A strand of a folded protein poses a double problem for a binder: its backbone offers hydrogen bonds only to a precisely aligned partner, while the surrounding side chains mix nonpolar surface with charges that are costly to bury. Such is the site here, on phosphopantetheine adenylyltransferase from Flavobacterium psychrophilum.

Target sequence: MRKAIFPGSFDPLTLGHSDIIKRSIPLFDEIIIAIGVNAEKKYMFSLEDRKRFIKETFKDEPSVSVISYEGLTIDLCKKLGADFILRGLRNPADFEFEKAIAHTNRRLSKIETIFLLTAASTSFISSSIVRDVIRNGGDYSVLVPEAVRVK

Starting minibinder, 79 residues: MSKEELEIRKLFLDVHSGKISESEILSKEEFFERVKIAYENKDILEVIIISSDKTPKIRALLFFKKDGKVKVKILELKQ

Predicted complex (target, then binder):
Amino acid sequence: MRKAIFPGSFDPLTLGHSDIIKRSIPLFDEIIIAIGVNAEKKYMFSLEDRKRFIKETFKDEPSVSVISYEGLTIDLCKKLGADFILRGLRNPADFEFEKAIAHTNRRLSKIETIFLLTAASTSFISSSIVRDVIRNGGDYSVLVPEAVRVK
Amino acid sequence: MSKEELEIRKLFLDVHSGKISESEILSKEEFFERVKIAYENKDILEVIIISSDKTPKIRALLFFKKDGKVKVKILELKQ
Repeated sequence: MRKAIFPGSFDPLTLGHSDIIKRSIPLFDEIIIAIGVNAEKKYMFSLEDRKRFIKETFKDEPSVSVISYEGLTIDLCKKLGADFILRGLRNPADFEFEKAIAHTNRRLSKIETIFLLTAASTSFISSSIVRDVIRNGGDYSVLVPEAVRVK
Repeated sequence: MSKEELEIRKLFLDVHSGKISESEILSKEEFFERVKIAYENKDILEVIIISSDKTPKIRALLFFKKDGKVKVKILELKQ
């Protein structure tokens, strides 16, 4: 009955993403992790690998699924009958927090945006940080779920 | 799901449906400070922020335990 879309690039899935998804599971009947595809953007991981990381990480969570899409997230929500968009925020005092809130107020829709703050232990972990560690040959294994490691 | 997670889900749905609507209305500065404090407070089980275009209200739902039962406090950003 209650469907939520969690949009992002997930390049790759991080422990920060995993925290938000896991904490949202009790709130919804279905969570659809939606990988946004932009033809002009270069990704470190293939779409197939990014979907696989998510599927393997949440294999024991039947309410969690993954898809890819192009275009506006709000149109995807309408297509799938989802009334909620999930967003993760890393720092409540952050400029990005106030900007994210202000942005959602300009939409004309029935869709509610739900912000979950990441746990303090994972709040600094973003895909861009993981990619930077990988590019510099560092050990990224502690920043990502097991499915993302070494592969 | 744990008992607490089920109670949070029920309260969240009650807020969404309008069964629970009482809120503390705060200025912008007070609202974001209260959310920051709640995020750092170990006694707060979960903080959920809701923004809706249909009713342009921004609300923070603070879930906490009192007398063995999960409760919700709603903060509302003054428009």

Every structure and change in binding described here is predicted, not measured.

The binder's second strand pairs with the backbone of target T113 and F115. Its first helix lies over target P26, L27 and F28, and its second helix meets target P92 and F97. Each step modifies the current lead, the best design so far.

The first step combines Y39R and S51D. Binder Y39, in the second helix, rests against target P92, L117 and T118 and hydrogen-bonds to the backbone of T118 and A120; binder S51 pairs with target T113. Against the target, the variant is predicted to perform worse than the starting design, which stays the lead. No reliable binding arrangement emerges, and neither substitution can be blamed alone.

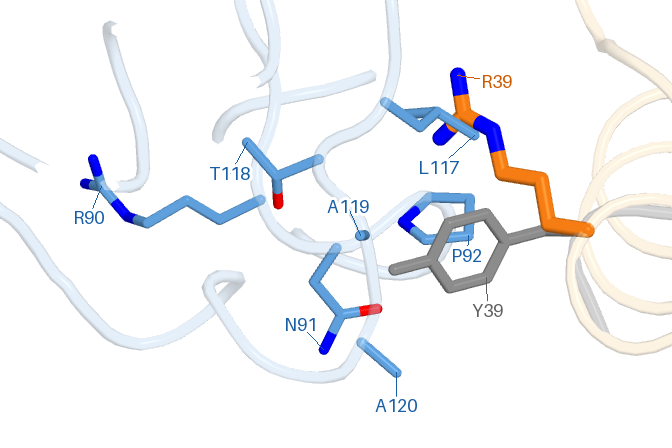
Y39R overlaid on the earlier pose near target P92, L117 and T118, with the old side chain gray, the new one orange and target residues blue. Dashes in these pictures mark polar contacts in a single prediction; the text follows the consensus of the predictions, so the two can differ.

Next come V47Y and I49V in the second strand. Binder V47 grazes target F115 and L116, while binder I49 contacts target F97 and F115 and pairs with the latter's backbone. Carrying both, the design is expected to bind more weakly, and it is set aside. Its placement is uncertain; added bulk at 47 or lost nonpolar surface at 49 could be responsible.

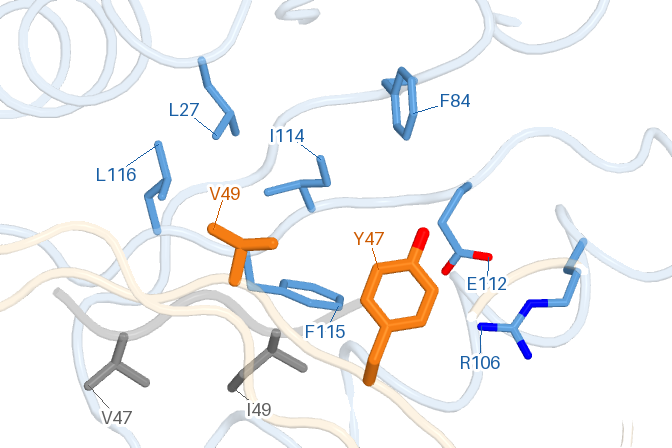
I49V and V47Y with target I114, F115 and L116.

L13I changes a first-helix residue touching target R2, and P56N a third-strand residue with no steady target contact. This variant is predicted to bind far more strongly and becomes the current lead. Binder I13 still touches R2, and N56 only brushes target N105. Elsewhere, binder I49 reaches target I101, and binder D53 gains a backbone hydrogen bond with target I111. Replacing proline may let the neighboring loop settle, though the substitutions are not tested separately.

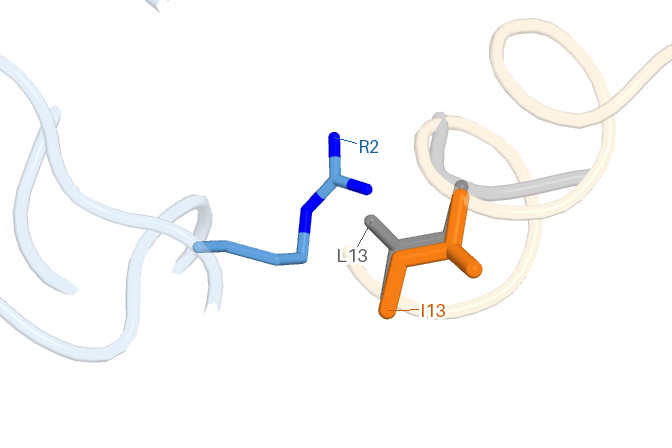
L13I beside target R2.

I49M and N56L follow. Binder I49 sits against target F97, I101 and F115, and binder N56 skims target N105. The modelled performance is far worse, so the lead stands. There is no dependable pose to inspect, but flexible methionine may support the strand less well than branched isoleucine.

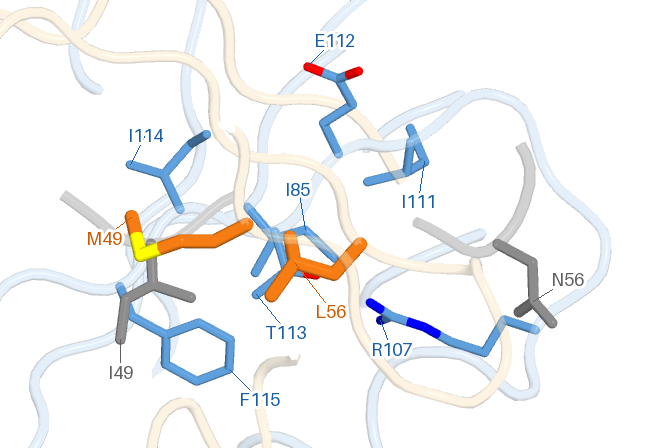
I49M and N56L overlaid on the earlier pose near target I111, T113 and F115.

The next step pairs F12N with N56M. Binder F12, in the first helix, nestles among target L27, F28 and I114, whereas binder N56 hardly reaches target N105. With these substitutions, the design is expected to be a far weaker binder and is dropped. It cannot be placed reliably. A small amide plausibly suits that hydrophobic patch poorly, although losing N56 may also matter.

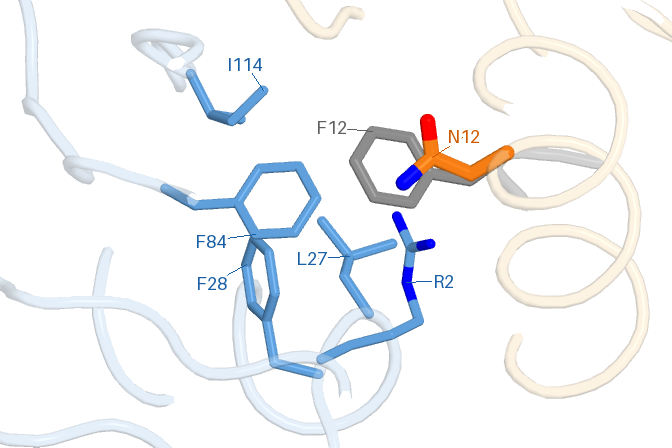
F12N overlaid on the earlier pose among target L27, F28 and I114.

Y39S alone removes the ring lying against target P92, L117 and T118, along with its reach to the target backbone. Computed binding is far weaker, and the lead keeps tyrosine. No clear pose results; serine retains a hydroxyl but is probably too short to replace either interaction.

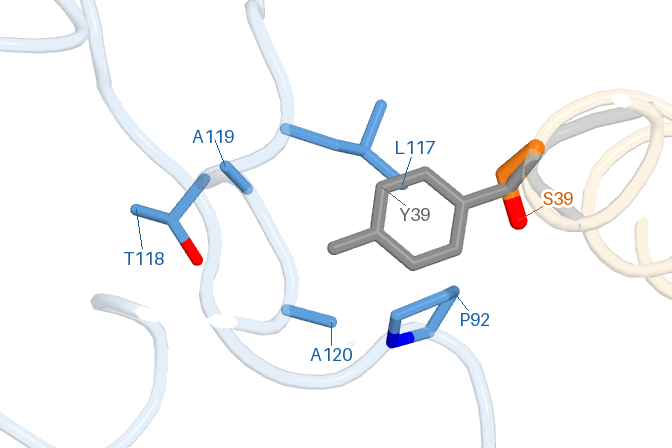
Y39S overlaid on the earlier pose near target P92, L117 and T118.

S51E and D53P alter the second strand and the following loop. Binder S51 hydrogen-bonds to target T104 and T113; binder D53 touches target R107 and bonds to S109 and the I111 backbone. The variant performs better in the prediction and becomes the current lead. Binder E51 keeps the T113 pairing and touches T104, while P53 lies against target R106, I111 and E112. Several hydrogen bonds disappear, as does binder Y39's packing against target T118. Proline may compensate by stiffening the loop, but its share is not isolated.

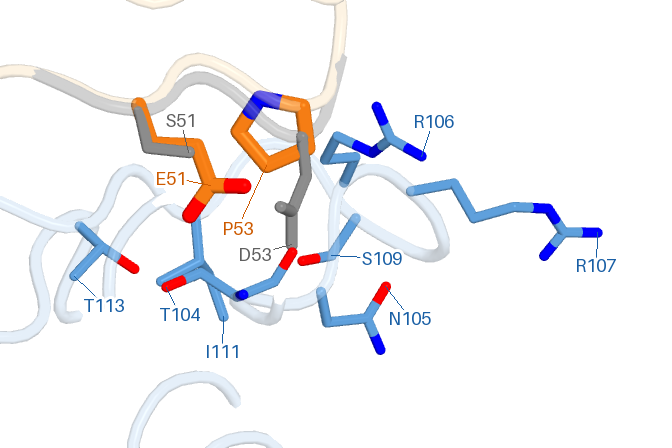
D53P and S51E with target T104, R106, I111 and T113.

H16V comes with P53N. Binder H16, in the first helix, touches target F84 and hydrogen-bonds to E112; binder P53 meets target R106, I111 and E112. Carrying both, the binder is predicted to be about as strong as the lead, which is retained. Binder V16 still touches F84, N53 bonds to the I111 backbone, and E51 gains a salt bridge with target R106. Binder positions 16 and 52 lose their hydrogen bonds to target E112, so gains and losses may cancel.

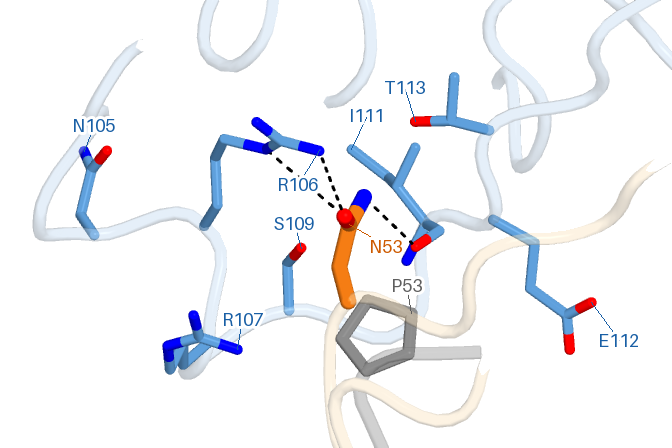
P53N beside target R106, I111 and E112.

Next are R9Q and I49Y. Binder R9, in the first helix, forms a salt bridge with target D29 and bonds to the backbone of P26 and F28; binder I49 contacts target F97 and F115. Predicted binding is far weaker, and neither substitution is kept. Without a trustworthy pose, the lost charge and crowding by tyrosine both remain possible causes.

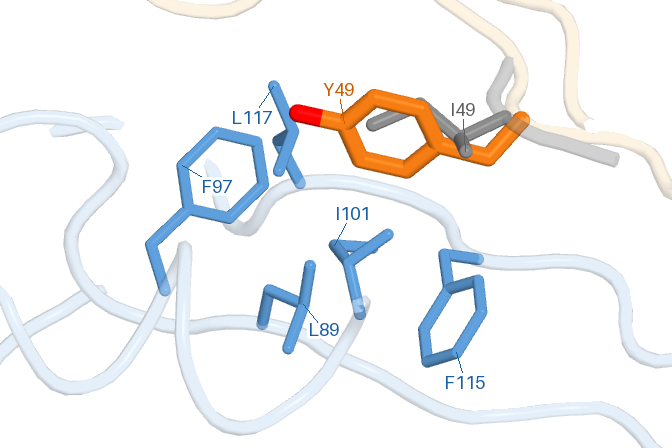
I49Y overlaid on the earlier pose near target F97, I101 and F115.

Y39R now appears alone, replacing the tyrosine that contacts target P92 and L117 and bonds to the T118 backbone. Against the target, it is computed to perform far worse, leaving the lead unchanged. No convincing complex forms. Arginine has length, but its flexible, charged side chain probably cannot stand in for an aromatic ring on this nonpolar surface.

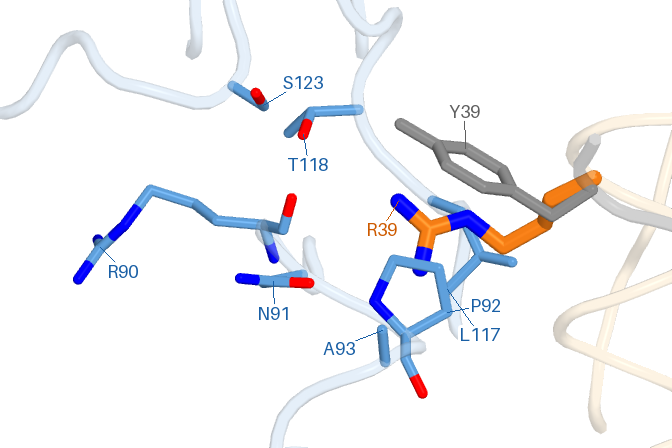
Y39R overlaid on the earlier pose near target R90, P92 and L117.

I13E and F32Y involve both helices. Binder I13 touches target R2, and binder F32 leans on target F97, E98 and I101. With this pair, expected binding is about the same, and the lead stays. Binder E13 forms a salt bridge with R2, while Y32 gives up the phenylalanine's contacts and merely grazes target F95. The effects may offset each other, or both may be small.

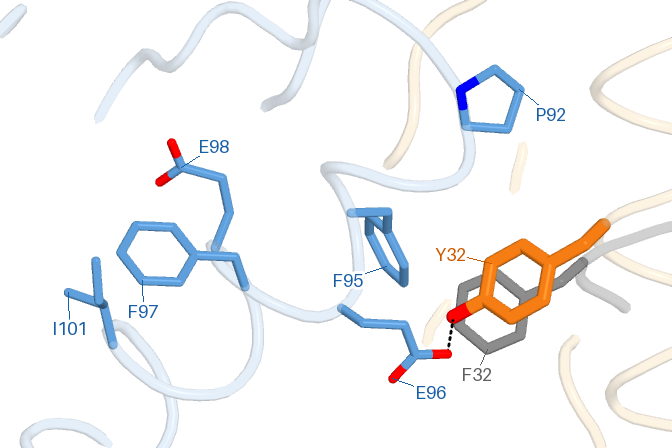
F32Y with target F95, F97, E98 and I101.

H16L replaces the histidine that touches target F84 and hydrogen-bonds to target E112. This design is predicted to bind more strongly and becomes the current lead. Binder L16 keeps the F84 contact without the hydrogen bond, suggesting that nonpolar fit matters more here. The shorter valine brought no gain earlier, though it came with a second substitution.

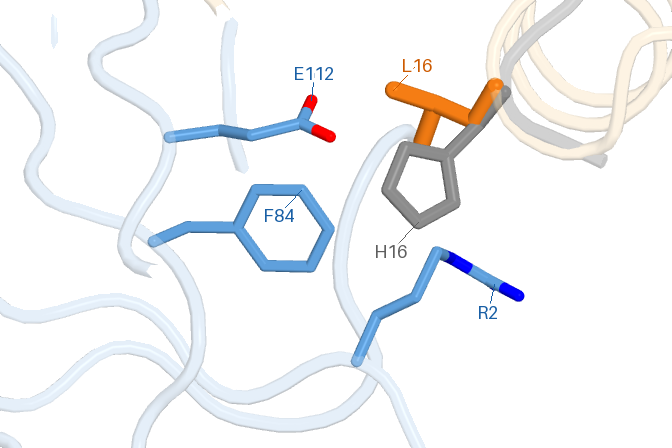
H16L near target R2, F84 and E112.

E5I and R9D change two first-helix residues that touch target P26; binder R9 also bonds to that residue's backbone and bridges to target D29, despite lying near the positive target R2. The variant fares far worse in the prediction and is discarded. Its pose is unresolved. Aspartate could repel D29, although E5I may contribute.

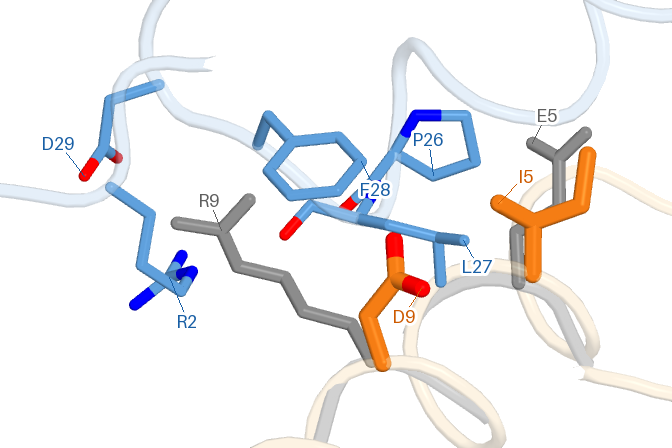
R9D and E5I overlaid on the earlier pose near target R2, P26 and D29.

F12L is paired with F31S. Binder F12 covers target L27, F28 and I114, while binder F31, in the second helix, makes no lasting target contact. Carrying both, the binder is expected to be far weaker, so the lead holds. Binder L12 reaches only L27, S31 still makes no steady contact, and binder R59 gains a salt bridge with target E112. Reduced hydrophobic coverage is a likely cause, but F31S might also loosen the binder's own fold.

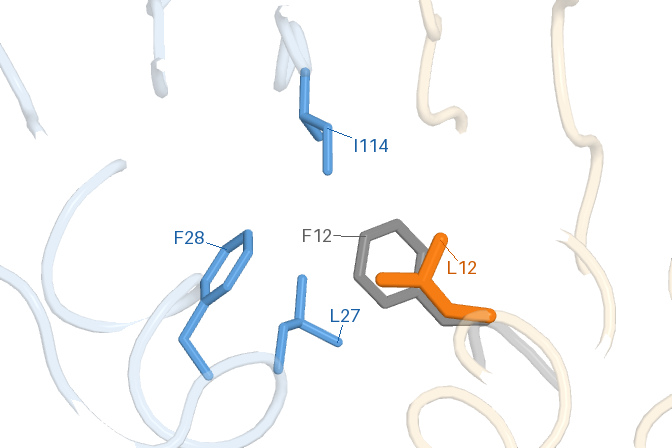
F12L against target L27, F28 and I114.

F12Y and F32Y each add a hydroxyl, to binder F12 among target L27, F28 and I114 and to binder F32 beside target F97 and E98. Modelled binding is far weaker, and both are dropped. No reliable pose is found. Since F32Y was tolerated alongside I13E, suspicion falls on burying a hydroxyl at position 12, though this is unproven.

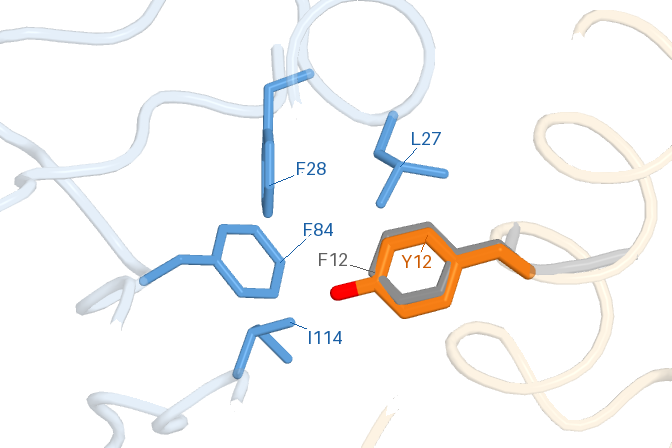
F12Y overlaid on the earlier pose among target L27, F28, F84 and I114.

S52H enlarges a second-strand residue that sits against target E112. Its predicted performance is far worse, and the lead keeps serine. Binder H52 scarcely meets E112, binder P53 trades target R106 for K110, and binder Y39 gains a bond to the target A120 backbone. The ring may be too bulky here, displacing the adjacent loop.

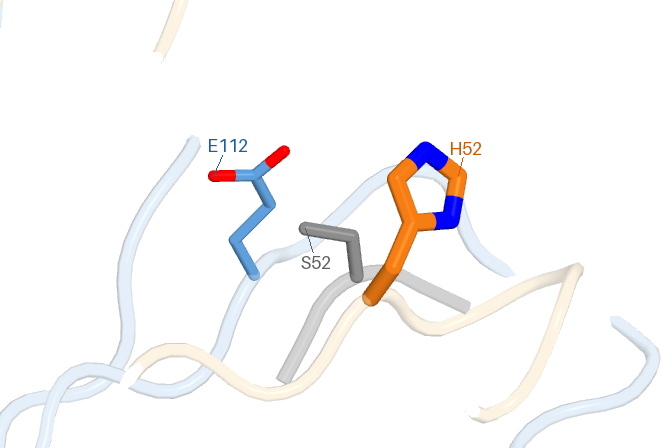
S52H beside target E112.

Y39K and V47T change two residues that contact target L117; binder Y39 also meets target P92 and T118 and bonds to the latter's backbone. With both, the design is expected to bind far more weakly and is not kept. Its placement is uncertain, but the result fits the other replacements of Y39, leaving threonine's role unknown.

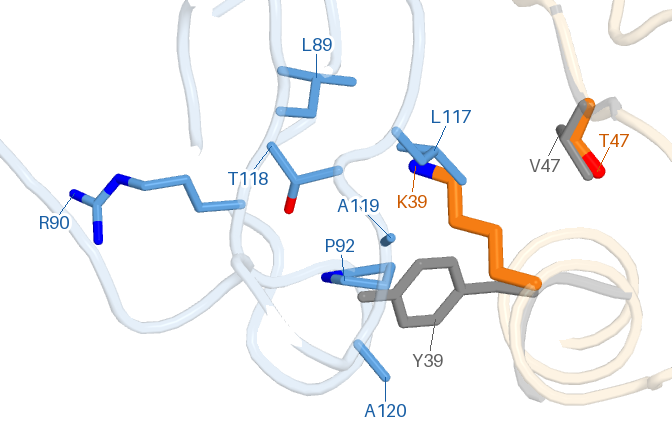
Y39K and V47T overlaid on the earlier pose near target P92, L117 and T118.

The best design overall carries L13I, H16L, S51E, D53P and P56N. It is predicted to bind far better than the start, with a confidently modelled interface.

Final sequence: MSKEELEIRKLFIDVLSGKISESEILSKEEFFERVKIAYENKDILEVIIIESPKTNKIRALLFFKKDGKVKVKILELKQ

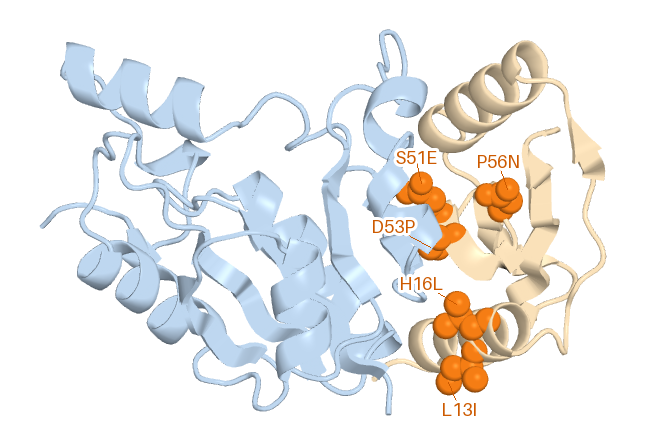
The final complex, with the target pale blue, the binder pale orange and side chains that differ from the start as orange spheres.

The predictions favor a binder strand paired with target T113 and F115, with isoleucine at 49 against target F97 and F115 and a small serine at 52. Around it, they favor binder F12 on target L27, F28 and I114, binder Y39 against target P92 and L117 and bonded to the T118 backbone, binder L16 on target F84, and binder R9 opposite target D29. Binder I13 with N56, and E51 with P53, are supported only as pairs.

The clearest things to avoid are serine or arginine at 39 and histidine at 52. Paired substitutions also argue, less directly, against shrinking position 12 or making it polar, reshaping position 49, and removing the positive charge at 9. A new salt bridge does not guarantee better predicted binding, especially when hydrophobic contact is lost elsewhere.